Side-chain replacements in a minibinder against isoaspartyl peptidase/L-asparaginase

The target is a bacterial isoaspartyl peptidase/L-asparaginase.

Target sequence: MGRFELYTEQLSAPAVVIHGGAGNYLETTTEADRLARGRVLLDTAHGGMANLGVEGPRAAVLASVMIMESDVRFNAGLGSKLQRDGMVRVSAALMSGRDLRLSAVYNVGGCLHPSELANILHTRGDRNLDGEGAAQLMHEMGIDTVDLRTPQTIERWRSLIEKGEEADMEGAIGDSGLGGLERARAAGLDVPENMKDLPPEGERYGTVGAVAVGEDGELWACTSTGGRGHEHPGRVSDTPTPAGTYACSRVAISATGFGEQIMELNVTGRIATRILDGKSLHEALDQTFQEVVAHQGALGVIAVTDDGWAGYAYSTDACGVAWVDGAGSTHIDPHGRSEAD

Starting binder sequence: MKTRMAIFLGNRPGFAGKGYKNKDELLEDMRKLLPKFEAEKLKKFADRVEKNTKDDDTIKIVDKKGKSFLVPRKELVKVLKEAIKKAEEREKKE

Co-folded model of the target and the binder:
């Protein structure tokens, strides 16, 4: 039987919980690199909660995800992984728990903020668009396309093509050393000092997300991804589907990991239904992840409930998680924090 | 100097259609636009910045175009406090 990690804690609403992706990266990264990533995630969670001029859980999840979409270290927006045809296609979803309303875009090219498109769609009747429809929406809204590739992601893609690689190879190796950094700087991208020590592109499974609860228990979820990397053009991840992004009256959930397994196991649906039927967040996560590991699943989730319980679980060796609440309580996953912090 | 907070500015009222060439251009626009926000919201934001950062820290601000700017905490706090004062003066007249 496989293993999983599980942690829950009661927070003081309002609160935001974010993830920067599940992955098997403990043996390929240094402690210093993991601490730096934990700091970046906590900084992002503080930004989501700050919400200058706008407040509430919808604004918190959107701000958090858009920060990460703008940061090359995450597989969302800028710096997203390339599909086999050399193109970046991104997906995102936004869900209101109070309204039980989901909006999403699937596989849109050149969109820095697919979460913004999901937000625009959220008040419309047609709320879920494929890549062609989402591109039409970008045109209607005057949103310019952006080249989301970096020299590092292009070089990784070229390496896999030249090797004649198996399409499903996990752990795709990006050149995060000197060459990758030099190319990123030449492209004018903001390159963090510790980028050279980031795990290989494929080990992160490429998803970012946020869930938030308001003072009155209102729940929102937002997830954004560049996909798995080196996948068939047009492959759809869990992220824009209810299996990857879900919110109801009791819980908001965002998933990360191997998207096919997340969809096949219906991970968010299992968790939400168990909580609606009376289980605690802890119990729902525990029962669901016993099923995940029985299926040899490689994934993680974050969640927050209407009464302020926050938590995460993951079956990979790590998952980047941070949260902030209204009372000033903070958290970073065990691999992203030190006792000195 | 450490970065201690990241802020997405690009979806805020008045900032949504803009990218900036440099920090000074960004700060100048913030001085023009932030006083139009509700004083209570500006105070909550300033309080969060001050409670979670130290004087020699920086704040990462991200614009609509995905470009980031490292703003010294002291500069940001000064801009926020001036905006709060102006917003409070406006709200008194209303």
């Amino acid at each position: 039987m496989g293993r999983f990690e599980l942690y829950t804690e009661q927070l003081s609403a309002p609160a935001v919980v974010i993830h920067g992706g599940a992955g098997n990266y403990l043996e390929t990264t240094t402690e210093a690199d993991r601490l730096a990533r934990g700091r970046v995630l906590l900084d992002t969670a503080h930004g989501g909660m700050a919400n200058l001029g706008v407040e509430g859980p919808r604004a918190a999840v959107l701000a958090s995800v858009m920060i990460m979409e703008s940061d090359v270290r995450f597989n969302a927006g800028l710096g997203s992984k390339l599909q086999r045809d050399g193109m970046v296609r991104v997906s995102a979803a936004l869900m209101s728990g109070r309204d039980l309303r989901l909006s999403a875009v699937y596989n849109v090219g050149g969109c820095l903020h697919p979460s913004e498109l999901a937000n625009i769609l959220h008040t419309r009747g047609d709320r879920n668009l494929d890549g062609e429809g989402a591109a039409q929406l970008m045109h209607e809204m005057g949103i310019d396309t952006v080249d989301l590739r970096t020299p590092q992601t292009i070089e990784r893609w070229r390496s896999l093509i030249e090797k004649g690689e198996e399409a499903d190879m996990e752990g795709a190796i990006g050149d995060s050393g000197l060459g990758g950094l030099e190319r990123a700087r030449a492209a004018g991208l903001d390159v963090p000092e510790n980028m050279k020590d980031l795990p290989p592109e494929g080990e992160r499974y490429g998803t970012v997300g946020a869930v938030a609860v308001g003072e009155d228990g209102e729940l929102w979820a937002c997830t954004s991804t560049g996909g798995r990397g080196h996948e068939h053009p047009g492959r759809v991840s869990d992220t824009p589907t209810p299996a990857g992004t879900y919110a109801c009256s009791r819980v908001a959930i965002s998933a990360t990991g191997f998207g096919e397994q997340i969809m096949e196991l219906n991970v968010t649906g299992r968790i939400a239904t168990r909580i609606l039927d009376g289980k605690s967040l802890h119990e729902a996560l525990d029962q669901t992840f016993q099923e995940v590991v029985a299926h040899q699943g490689a994934l993680g989730v974050i969640a927050v409930t209407d009464d302020g319980w926050a938590g995460y679980a993951y079956s990979t060796d790590a998952c980047g998680v941070a949260w902030v609440d209204g009372a000033g309580s903070t958290h970073i996953d065990p691999h992203g924090r030190s006792e000195a912090d | 100097m450490k970065t201690r907070m990241a802020i997405f500015l690009g979806n805020r009222p008045g900032f949504a259609g803009k990218g900036y060439k440099n920090k000074d251009e960004l700060l100048e626009d913030m001085r023009k636009l932030l006083p139009k926000f509700e004083a209570e919201k500006l105070k909550k934001f300033a309080d969060r910045v001050e409670k979670n950062t130290k004087d020699d820290d920086t704040i990462k601000i991200v614009d609509k175009k995905g470009k980031s700017f490292l703003v010294p905490r002291k500069e940001l706090v000064k801009v926020l406090k001036e905006a709060i004062k102006k917003a409070e003066e406006r709200e008194k007249k209303e």

Every structure and binding outcome described here comes from computational prediction, and none has been measured.

With K64H in place, predicted binding rises. The lysine in this binder loop forms a salt bridge with target E116, whereas histidine makes a hydrogen bond to the same glutamate. A shorter, less flexible partner may suit this carboxylate better. The replacement is carried forward into the parent sequence, the best design so far, against which each new variant is compared.

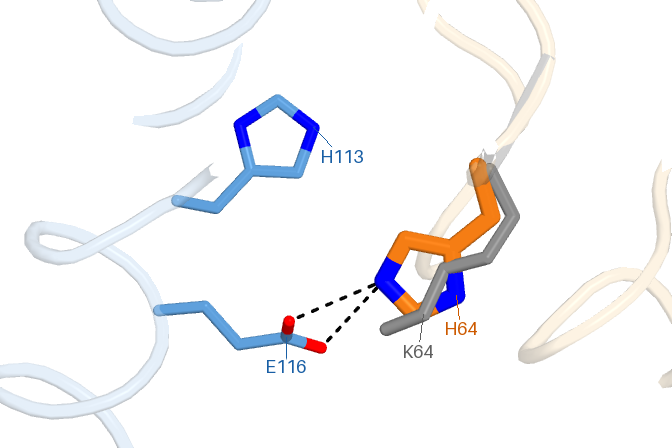
K64H is shown with the old side chain in gray, the new one in orange, and target H113 and E116 in blue. The close-ups each come from a single predicted structure, whose polar contacts are dashed; the text counts only contacts that most of the models share.

The K60R variant is classed as strongly reducing predicted affinity. K60, on the binder's second strand, forms a salt bridge with target D71 close to the like charge of target R73. Arginine keeps the bridge and no longer sits near R73, so the contacts do not explain the loss. Lysine stays.

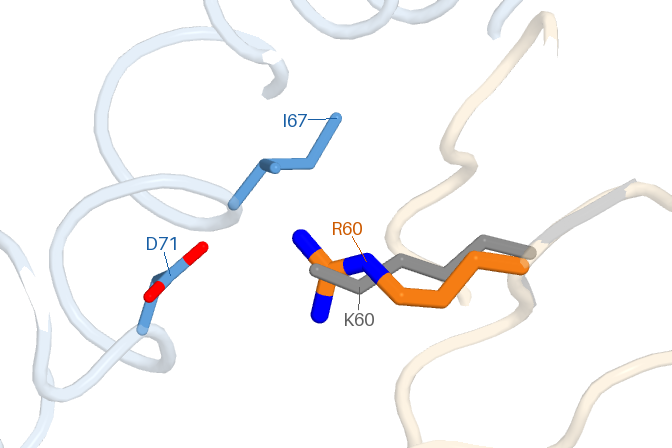
K60R is shown with target I67 and D71.

Relative to the parent sequence, K60Q greatly weakens the modelled association. Glutamine gives up the bridge to target D71 and finds no lasting contact, and added packing of binder N11 against target M66 does not compensate. Since arginine also fares badly, the position seems to depend on lysine's particular shape as well as its charge.

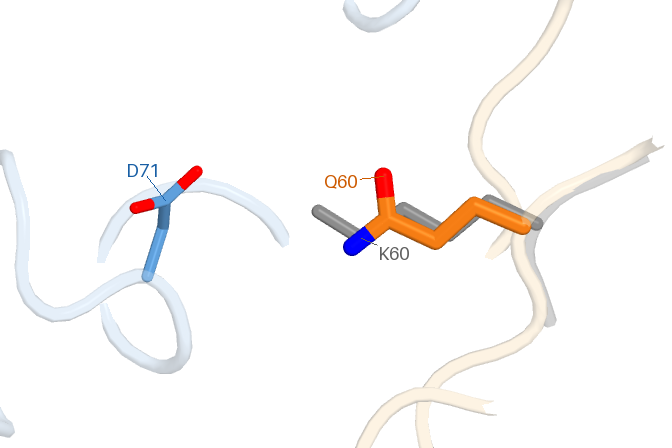
K60Q is shown with target D71.

For K2G, the computed verdict is neutral. Neither lysine nor glycine at this binder loop position holds a steady contact with the target, which probably explains why removing the side chain matters so little. The parent sequence keeps K2.

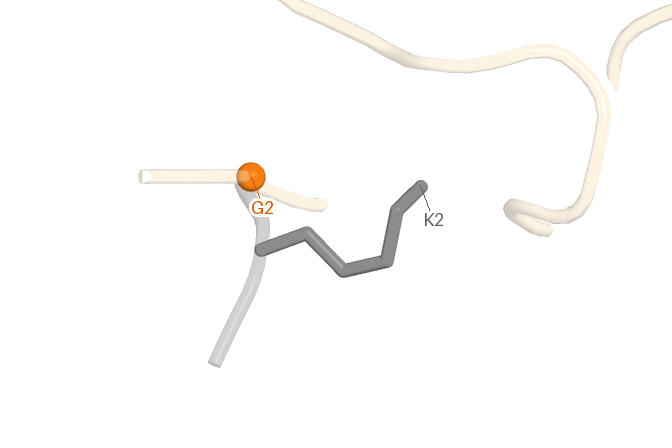
K2G is shown with no target residue near enough to be drawn.

The binder is next altered by N11L, and its predicted grip tightens. The loop asparagine only grazes target M66, while leucine packs against A59, L62, A63 and M66 on a target helix. A backbone hydrogen bond also appears between binder A6 and target G47. The likely benefit is that a hydrophobic side chain covers a nonpolar patch poorly matched to an amide. L11 joins the parent sequence.

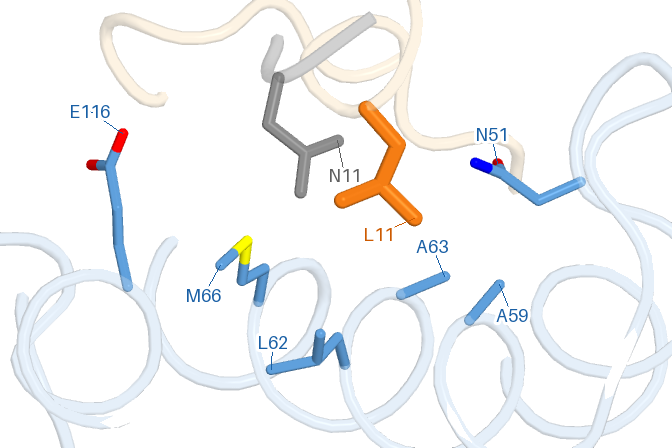
N11L is shown with target N51, A59, L62, A63, M66 and E116.

With F37M in place, predicted binding stays about level. The loop phenylalanine brushes target L52, and methionine touches target V54 just as lightly, suggesting a peripheral position. The backbone bond from binder A6 to target G47 disappears without evident cost. The replacement is not retained.

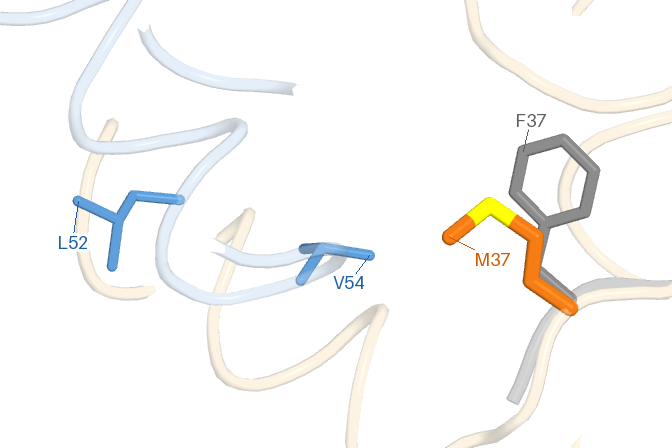
F37M is shown with target L52 and V54.

The T3Y variant is classed as neutral for predicted affinity. Threonine in this binder loop scarcely reaches target D43, whereas tyrosine rests against it; the bond between binder A6 and target G47 is again lost. An aromatic ring may gain little from lying against a charged residue. T3 remains.

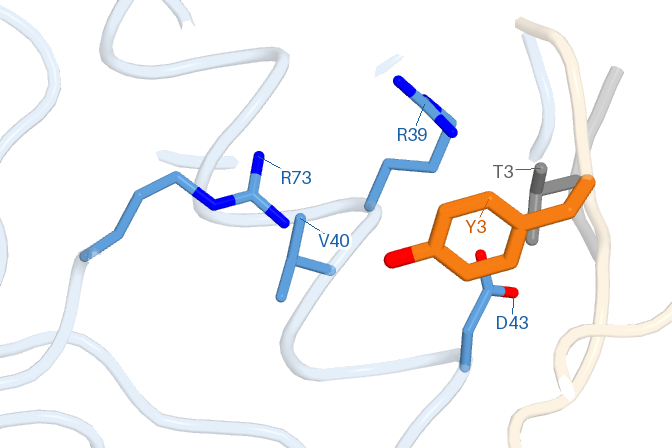
T3Y is shown with target R39, V40, D43 and R73.

Compared with the parent sequence, F45K weakens the predicted association severely. F45, on the binder's second helix, lies against target A50 and L52. With lysine there, the binder cannot be placed reliably on the target, so no new contacts can be described. A plausible cause is the cost of putting a charge into a nonpolar contact. The variant is set aside.

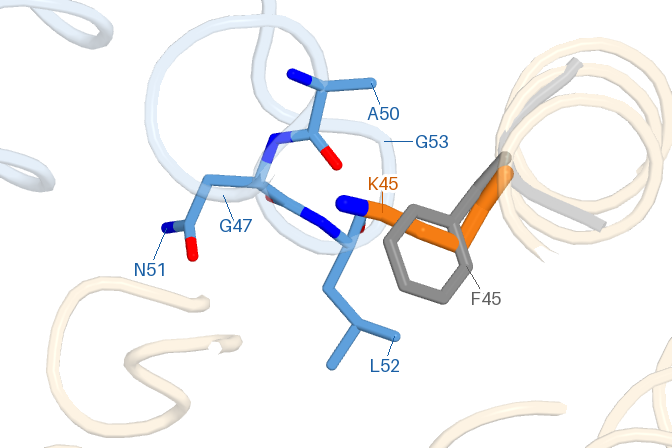
F45K, laid onto the parent sequence's pose, is shown with target G47, A50, N51, L52 and G53.

For H64P, the computed verdict is a large loss. Histidine's hydrogen bond to target E116 gives way to a glancing contact with target H113, and binder A6 loses its bond to target G47. Both lysine and histidine offer E116 a polar partner, which proline cannot, and its ring may also distort the loop. H64 is kept.

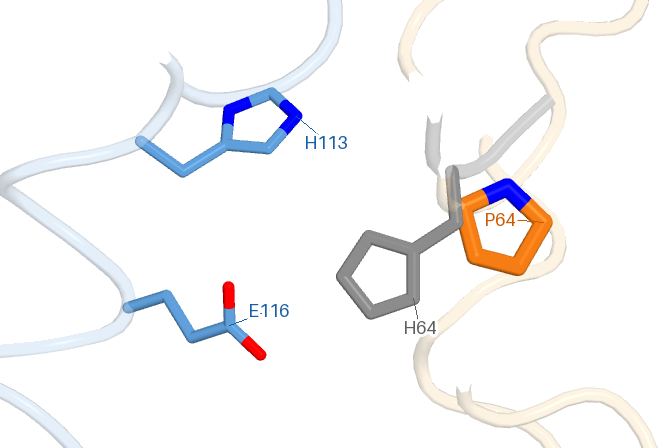
H64P is shown with target H113 and E116.

When the binder is altered by R48Y, its modelled hold on the target tightens. Arginine on the second helix packs against target M49 and A50. Tyrosine preserves that packing and adds both packing and a hydrogen bond with target H46, while binder K41 gains a salt bridge to target E55. A ring tipped with a hydroxyl appears well suited to this partly nonpolar, partly polar surface. Y48 enters the parent sequence.

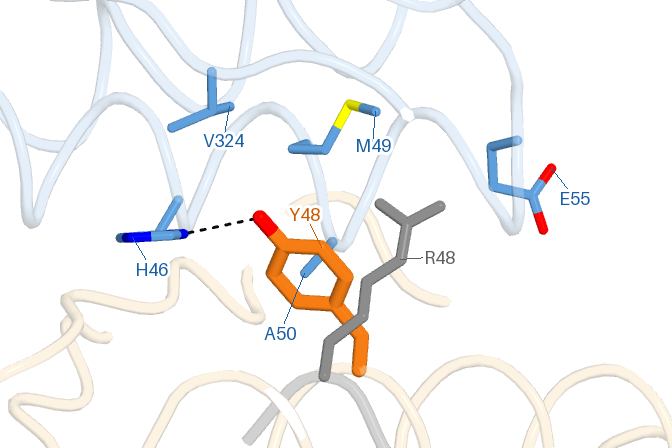
R48Y is shown with target H46, M49, A50, E55 and V324.

With A6K in place, predicted binding falls. Alanine on the binder's first strand makes a backbone hydrogen bond with target D43 and packs against target I67. Lysine keeps both, adds packing on D43 and forms a salt bridge with target D71. However, it approaches the positive target R73, and binder K60 loses its own bridge to D71. The new charge seems to displace a more useful pairing, and A6 stays.

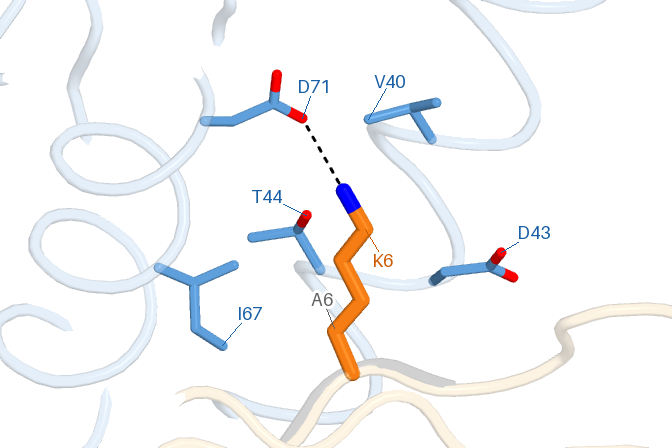
A6K is shown with target V40, D43, T44, I67 and D71.

The R4W variant is classed as reducing predicted affinity. The loop arginine sits near the like charge of target R39, while tryptophan makes only faint contact with target D43. Removing an apparent repulsion might be expected to help, so the contacts leave this result unexplained. R4 is retained.

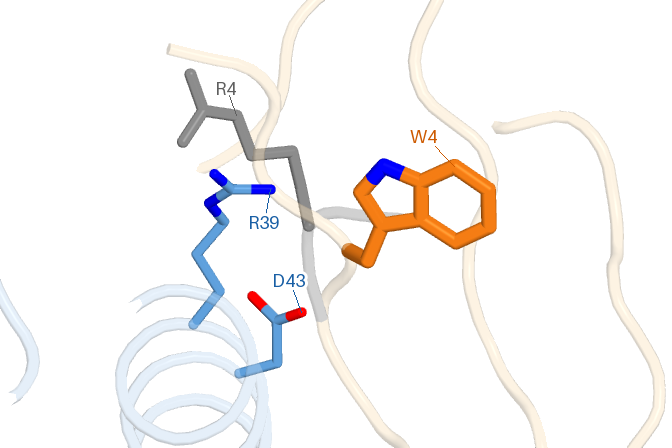
R4W is shown with target R39 and D43.

Relative to the parent sequence, A6H leaves the modelled association essentially unchanged. Histidine maintains alanine's backbone bond to target D43 and its packing on target I67, and also leans against target V40 and D43. Unlike lysine, it leaves the bridge from binder K60 intact, suggesting that position 6 tolerates bulk better than a competing charge. It is not carried forward.

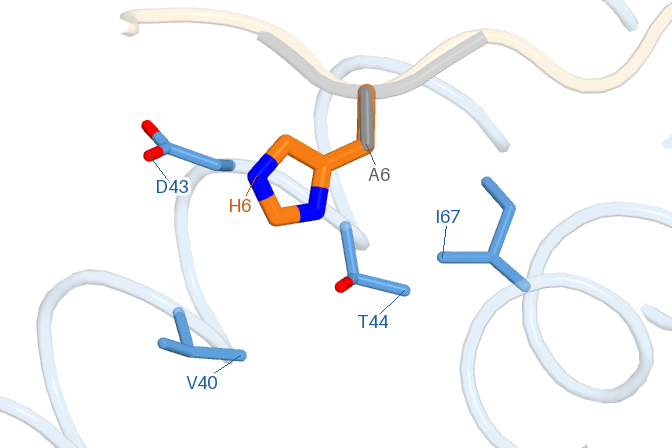
A6H is shown with target V40, D43, T44 and I67.

For F45I, the computed verdict is neutral. Phenylalanine's packing against target A50 is exchanged for isoleucine's against target V54. Taken with the lysine variant, this suggests that the helix position needs a hydrophobic side chain, though not necessarily an aromatic one. The parent sequence keeps F45.

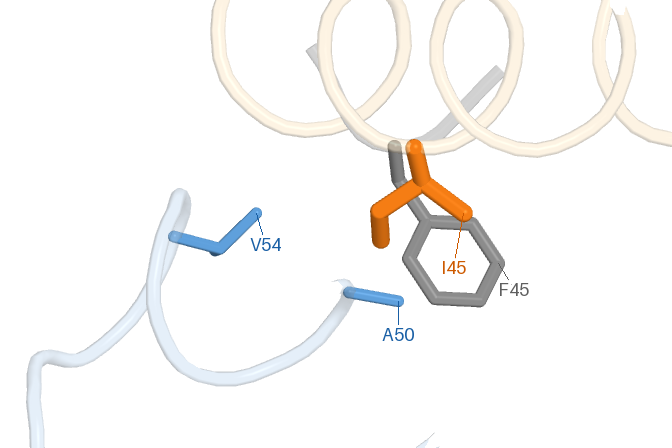
F45I is shown with target A50 and V54.

The binder is altered by R12Y, and its predicted grip remains much as it was. The loop arginine packs against target V54 and E55 and forms a salt bridge with the latter. Tyrosine still lies against E55 and makes a hydrogen bond to target N51, while binder K41 gains packing on E55. These contacts may offset the lost bridge. R12 stays.

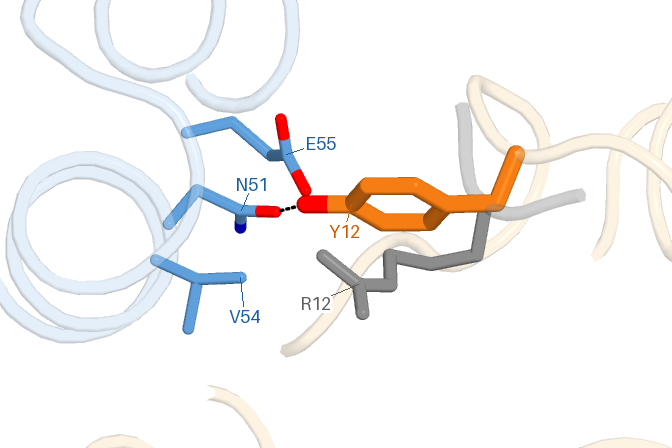
R12Y is shown with target N51, V54 and E55.

The best design overall carries K64H + N11L + R48Y. It is predicted to bind far better than the starting design, and its interface is modelled with confidence.

Final binder sequence: MKTRMAIFLGLRPGFAGKGYKNKDELLEDMRKLLPKFEAEKLKKFADYVEKNTKDDDTIKIVDHKGKSFLVPRKELVKVLKEAIKKAEEREKKE

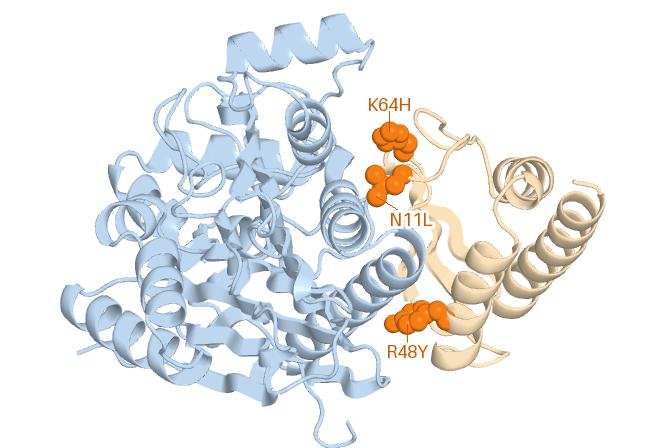
The final complex is shown with the target in pale blue, the binder in pale orange, and the side chains that differ from the start as orange spheres.

The predictions favor a binder that covers two largely nonpolar patches on the target's helices. At target L62, A63, M66 and I67, they favor a hydrophobic residue such as leucine at binder position 11, alongside binder F8, which is present in every variant. Around target H46, M49 and A50, they favor tyrosine at binder position 48, able both to pack and to hydrogen bond, and phenylalanine or isoleucine at 45. Binder M5 and N52 also rest against target H46, although their preferences are untested.

Around this packing, the predictions favor specific polar partners: histidine at binder position 64 for target E116, lysine at 60 for target D71, and alanine or histidine at 6, whose backbone bonds to target D43. Binder R12 and K41 pair with target E55, though tyrosine serves about as well at 12, and the replacements tried at binder positions 2, 3 and 37 make little difference. The predictions argue against lysine at 45, proline at 64, arginine or glutamine at 60, tryptophan in place of R4, and a lysine at 6 that may compete for target D71.